# Side-chain swaps in a minibinder against an Xcc1710-like domain-containing protein

Target, an Xcc1710-like domain-containing protein (possibly a single domain of it): MNMTTNSTIEERTDTKIKFNGAWYEESFLIHDNTIISPWGHPSVDRMSLKDFSFIIDNKCELVLFGTGISQTFPPLSVIIELQKMNIGIEIMDTKSACRTFNVLTSEYRNPTALIVID

Starting binder: GFKDIAEGFLNYLRNRPRMWNNPAEFISLMEELVKLAHAGASVEEILAVIERYRKAYGKGSPEFDRVAKELMEILRQ

The two are predicted to dock like this:
């Protein structure tokens, strides 16, 4: 069922993101237009599959991963394992992830977002 | 191993959904490394290529430098 309601990232500073009228200062996830906060994780370059358990357990197929101020790849083995699980993960800086999330939501694609605030 | 990681990362870079452009230097490095791995190049030959790219692009891109170091670590295993 396609939902016509748009939930968008409304504003952003270097340290905060506004979603559905609320500000978030710690890393979070958006799934099915619902925030899951806080998202505890190590630095992106030290992440493991455990840090991606939500998208693995929920079999998310379209995932935007905002890695903070700069684009940072998680360990390459993690990327490859997520690919094997058929998880379409797009890795970018958080500013770009926010813009992309809004575009995909306007296209009714229902992306899941993993957003690092560093 | 190294060959599987290099092939997988190149595949990721080429085939992810495109919301914007990938840095060309990542693709260029990974194409060369996959070619060398398929040709049976020595660890020393592969390390030399990684270091050449690291010197060319690492100062301007901390992320490129980090990925290059990770590839060298994987290769040494």

All structures and outcomes here are computed predictions, and none has been confirmed by experiment.

## R18Y

The binder's loop residue R18 makes no lasting contact with the target. What happens when it becomes tyrosine?

Computed binding goes up, and this candidate becomes the reference, the design that further swaps build on and are compared with. Y18 lies against the target's L62, E90 and L104, and hydrogen-bonds to R109 and, through its backbone, to E90. The ring probably covers nonpolar surface that suits a charged arginine poorly.

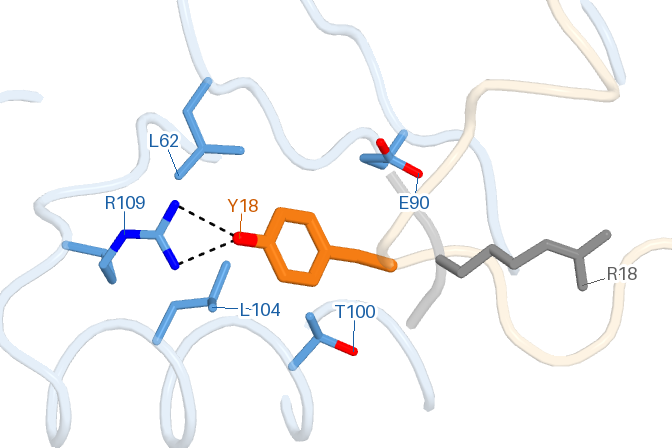
R18Y, with the old side chain gray, the new one orange and target residues L62, E90, T100, L104 and R109 blue. Throughout, dashed lines are the polar contacts of just the one model drawn; the text follows the consensus of the predictions, so the two can differ.

## F9E/Y12V

On the binder's first helix, F9 touches the target's F73 and L76, while Y12 meets I79, I89 and I91 and hydrogen-bonds to the I89 backbone. How do glutamate and valine fare in their place?

Computed binding goes down sharply, and the candidate cannot be placed reliably on the target. A charge facing hydrophobic residues and the loss of tyrosine's reach are both plausible causes.

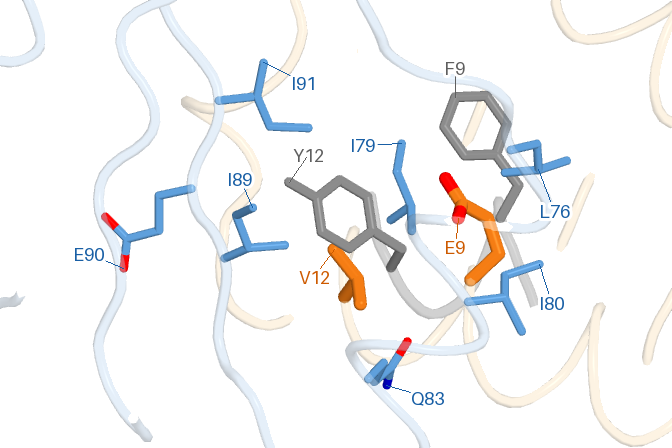
F9E/Y12V beside target residues including L76, I79, I89 and I91.

## F9I/M19E

Binder residues F9 and M19 both touch the target's F73. F9 also meets L76, and the loop backbone at M19 hydrogen-bonds to E90. What follows from isoleucine at 9 and glutamate at 19?

Computed binding goes far down. I9 contacts the target's I80 instead of F73 and L76, and E19 finds no stable partner. A short, branched side chain may be unable to stand in for the ring, though this pair cannot separate the two swaps.

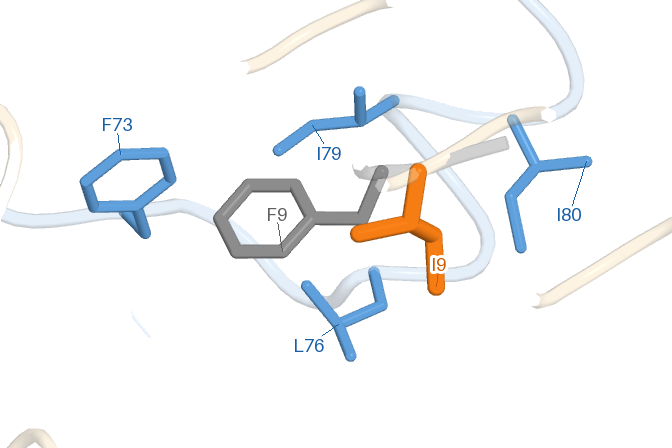
F9I with target residues F73, L76, I79 and I80.

## E70S

E70, on the binder's fourth helix, rests against the target's P75 and L76 and hydrogen-bonds to the L76 backbone. What does serine do here?

This swap alone sends computed binding steeply down. S70 keeps none of those contacts. Glutamate's carboxylate can accept a hydrogen bond from a backbone NH, and serine is probably too short to reach it.

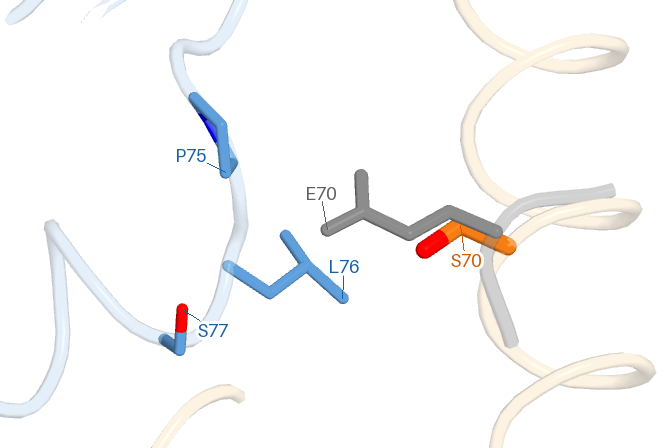
E70S with target residues P75, L76 and S77.

## R16S/W20I

In the binder's loop, R16 forms a salt bridge with the target's E90 and a hydrogen bond to the I89 backbone, while W20 grazes T100. What is the effect of two smaller side chains?

Computed binding goes up, and both swaps join R18Y in the reference. S16 hydrogen-bonds to the target's E90, and I20 sits against S96. The slimmer loop may settle more easily, but several hydrogen bonds disappear, so the contacts do not fully explain the gain.

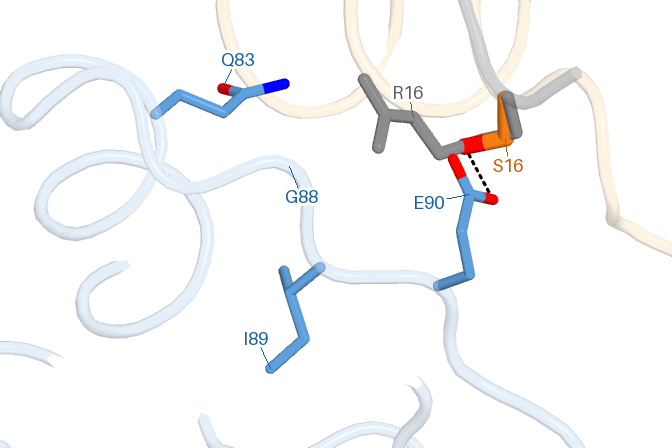
R16S with target residues Q83, G88, I89 and E90.

## F26Y

F26, on the binder's second helix, leans on the target's F73. Does adding a hydroxyl matter?

Computed binding holds about level, and the reference keeps F26. Y26 makes the same contact with F73 and gains no hydrogen bond to the target, which suggests that the shared ring is the useful part.

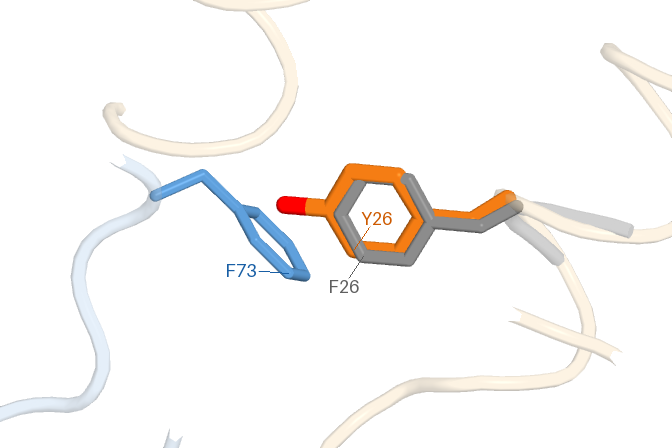
F26Y next to the target's F73.

## I5Y/F9M

The binder's I5 touches the target's L76 and S77, and one helical turn along, F9 touches F73, L76 and I79. What if they become tyrosine and methionine?

Computed binding goes down by a wide margin. Y5 adds the target's I80 and a hydrogen bond to the S77 backbone, while M9 reaches L76, I79 and I80 but misses F73. Losing the contact between aromatic rings may outweigh the additions, although Y5 could also be responsible.

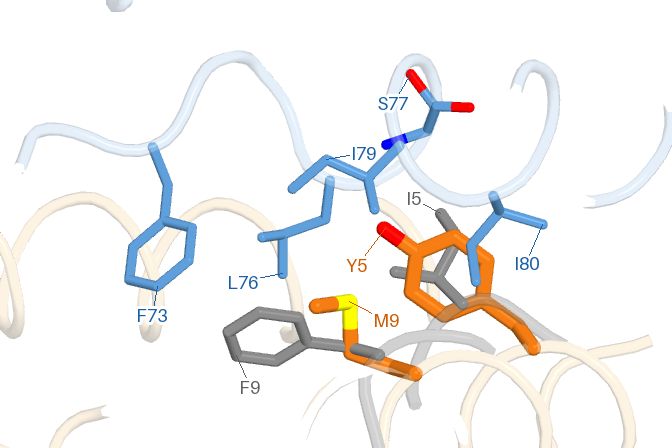
I5Y/F9M with target residues F73, L76, S77, I79 and I80.

## G8Y

G8, in the binder's first helix, only brushes the target's I80 and Q83. How does the design respond to a tyrosine there?

Computed binding goes down heavily. Y8 does contact I80, but the binder's I5 loses the target's L76, F9 loses I79 and E63 loses F73. Having no side chain probably lets glycine lie close to the target, whereas a ring shifts the helix.

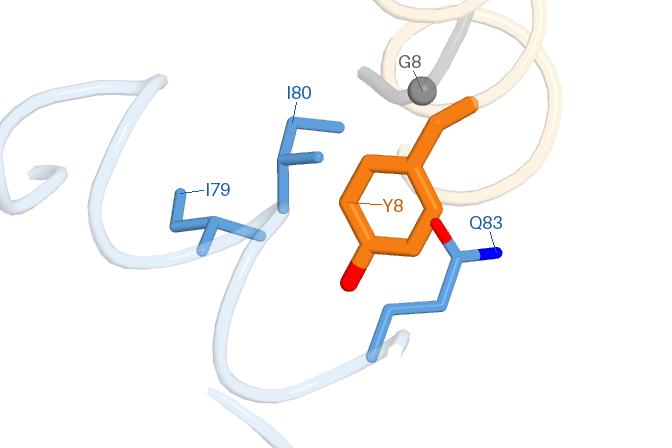
G8Y with target residues I79, I80 and Q83.

## G8F/N11K

Like G8, the binder's N11 lies at the edge of contact with the target's Q83. What comes of phenylalanine at 8 together with lysine at 11?

The pair takes computed binding far down and leaves no dependable model of the complex. Crowding at position 8 would agree with the tyrosine result, but the lysine's share is unknown.

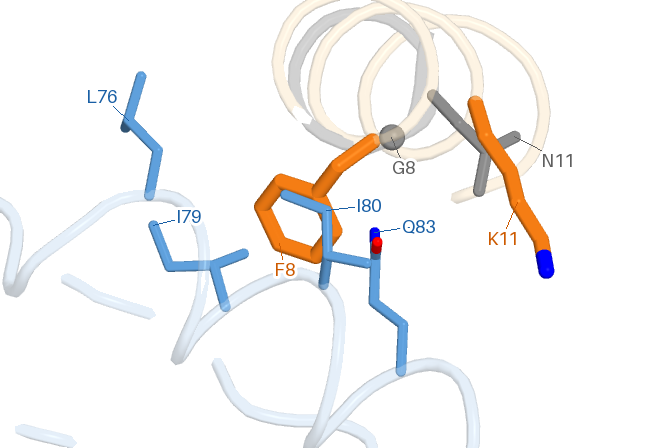
G8F/N11K laid onto the reference's pose, with target residues L76, I79, I80 and Q83.

## M19L/E70V

The binder's M19 contacts the target's F73, and E70 meets P75 and L76, bonding to the latter's backbone. How do leucine and valine compare?

Computed binding goes down. L19 merely skims the target's E90 and I91, and V70 has no consistent contact, although the binder's N21 picks up M92 and D93. Valine's side chain cannot accept a hydrogen bond, so the likely problem echoes E70S, with the effect of M19L unresolved.

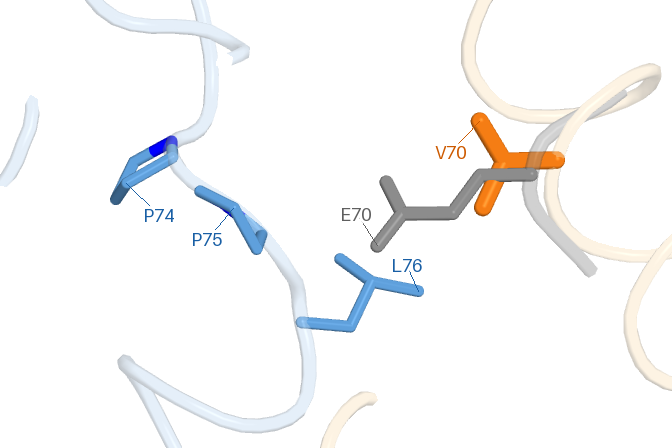
E70V with target residues P74, P75 and L76.

## E63D/E70F

On the binder's fourth helix, E63 touches the target's T72 and F73 and hydrogen-bonds to the F73 backbone, much as E70 does at L76. What happens with aspartate at 63 and phenylalanine at 70?

Down goes computed binding, by a large amount. D63 retains its contacts and adds a hydrogen bond to the target's Q71. F70 still covers P75 and L76 but cannot bond to the backbone. Neither swap is isolated, yet the result suggests that nonpolar contact alone is insufficient at 70.

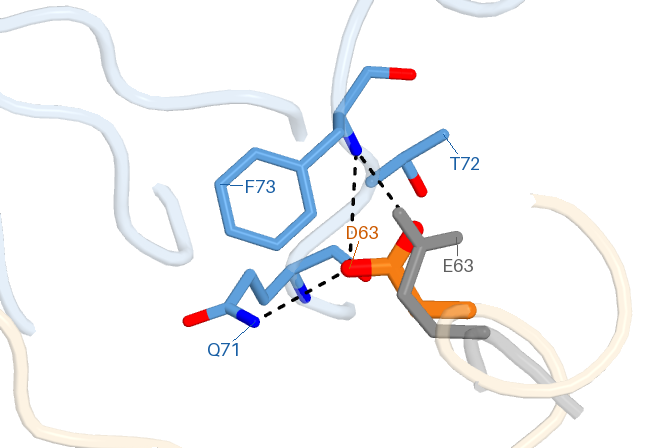
E63D with target residues Q71, T72 and F73.

## D4E

D4, early in the binder's first helix, just reaches the target's I80. What does lengthening this acid by one carbon do?

Computed binding is essentially unchanged, so D4 stays. E4 forms a salt bridge with the target's K84 but also approaches the negatively charged E81. Attraction and repulsion may roughly cancel.

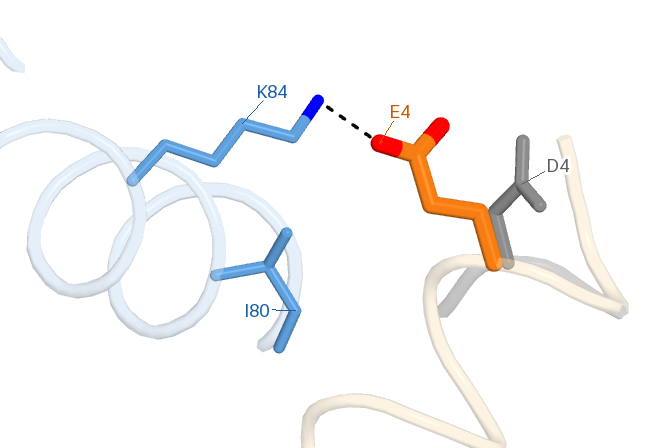
D4E with target residues I80 and K84.

## M19E/P23R

The binder's M19 rests on the target's F73, while P23, in the second helix, has no regular target partner. What results from making both positions charged?

Computed binding goes up, and the reference takes on both swaps. E19 lightly touches the target's Q71, and R23 makes no persistent contact. Elsewhere, the binder's N21 gains a backbone hydrogen bond to Q71 and I5 gains I80. The benefit may be indirect, through a change in loop shape, and neither swap can claim it alone. Since M19E is tolerated here, F9I looks the likelier cause of the F9I/M19E loss.

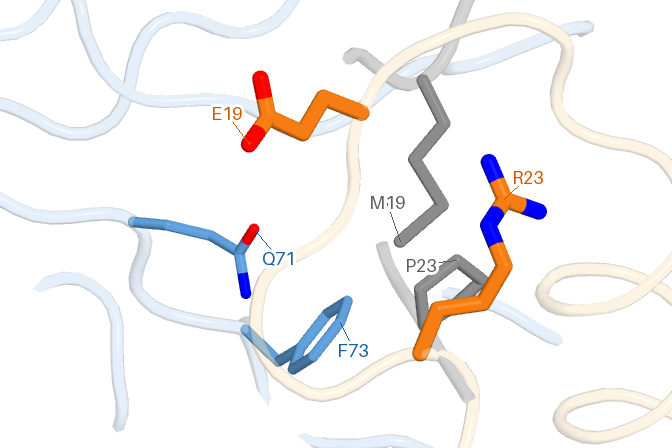
M19E/P23R with target residues Q71 and F73.

## E63Q/L71D

The binder's E63 engages the target's T72 and F73, and L71, on the same helix, touches L76. What if 63 loses its charge and 71 gains one?

With this candidate, computed binding goes down. Q63 preserves the contacts, including the hydrogen bond to the F73 backbone, whereas D71 hardly reaches L76. Replacing a hydrophobic contact with an acid is the more visible explanation, though the charge at 63 may also count.

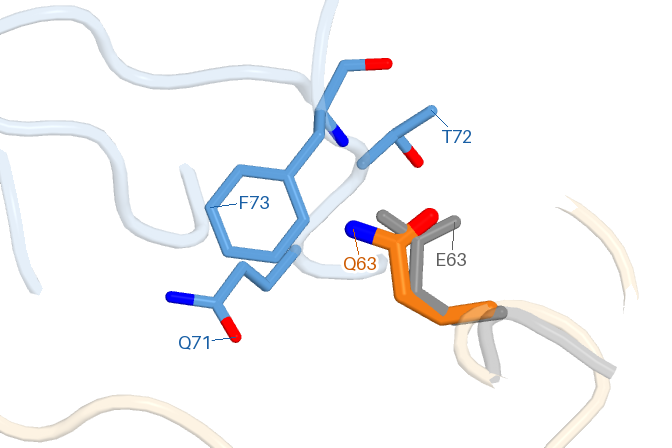
E63Q with target residues Q71, T72 and F73.

## G1S/L75A

G1 begins the binder and L75 lies near its other end, and neither keeps contact with the target. Do serine and alanine make a difference?

Computed binding stays about where it is, and the swaps are not kept. Neither new residue engages the target, which probably explains the flat response.

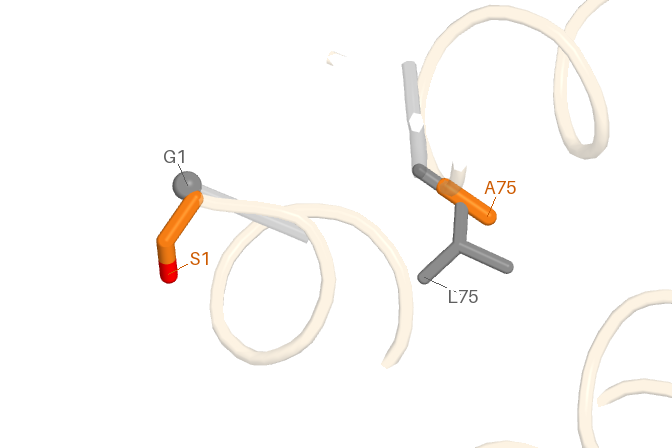
G1S/L75A, with no target residue near enough to draw.

## F9L/Y12A

The binder's F9 contacts the target's F73 and L76, and Y12 now contacts F73 and I91, with a hydrogen bond to the I91 backbone. How do leucine and alanine perform?

Computed binding goes down greatly, and no trustworthy arrangement of the two chains emerges. Both replacements are nonpolar, so hydrophobic character seems insufficient without the size and shape of at least one of the rings.

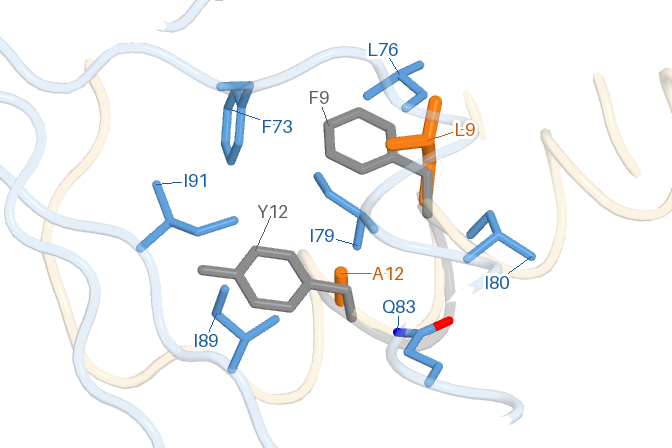
F9L/Y12A laid onto the reference's pose, with target residues including F73, L76, I79 and I91.

## G8F/Y12I

The backbone of the binder's G8 hydrogen-bonds to the target's Q83, while Y12 spans F73 and I91. What happens when 8 gains a ring and 12 gives one up?

Computed binding goes a long way down. F8 meets the target's I79 and Q83, but I12 only grazes F73 and I79 and makes no bond to I91. The binder's S16 and Y18 also lose the target's E90. Bulk at 8 and shorter reach at 12 may both contribute.

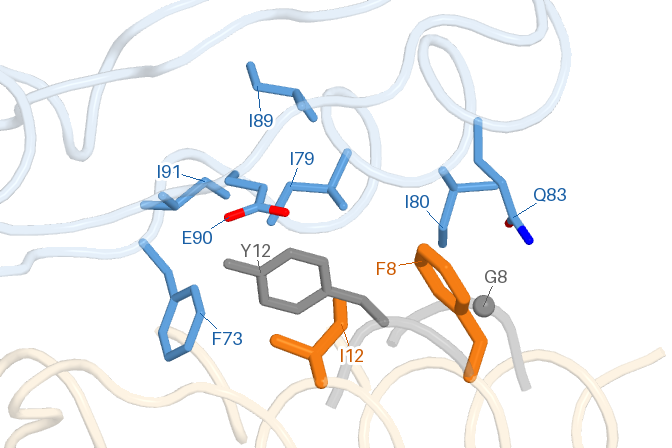
G8F/Y12I with target residues including F73, I79, Q83, E90 and I91.

## What this target wants from a binder

The best design carries R16S/R18Y/M19E/W20I/P23R, and its predicted binding is far better than that of the start.

Its sequence: GFKDIAEGFLNYLRNSPYEINNRAEFISLMEELVKLAHAGASVEEILAVIERYRKAYGKGSPEFDRVAKELMEILRQ

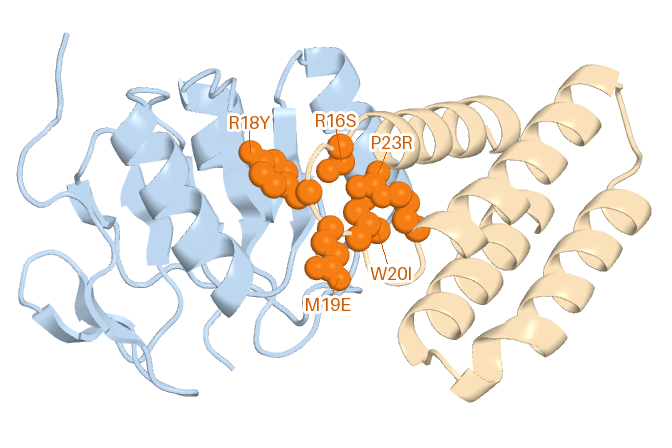
The whole final complex, with the target pale blue, the binder pale orange and the side chains that differ from the start as orange spheres.

The predictions favor a binder that covers the target's hydrophobic F73, L76, I80 and I91. The binder's aromatic F9 and Y12 appear central, supported by nonpolar I5 and L71 and by phenylalanine or tyrosine at 26. Every candidate that replaces F9 or Y12 fares far worse, though each carries two swaps. Glycine is favored at 8, where the first helix passes close to the target.

Around this core, the models favor hydrogen bonds to the target's backbone: from the binder's E70 to L76, E63 to F73 and Y12 to I91. The case for glutamate at 70 is clearest, since one candidate changes it alone. In the binder's loop, tyrosine at 18 helps by itself, while S16 with I20, and E19 with the nearby R23, are supported only as pairs.

The predictions argue against large rings at 8, nonaromatic residues at 9 and 12, short or nonpolar side chains at 70, and probably an acid at 71. New contacts offer no assurance of better computed binding when they come at the cost of these features.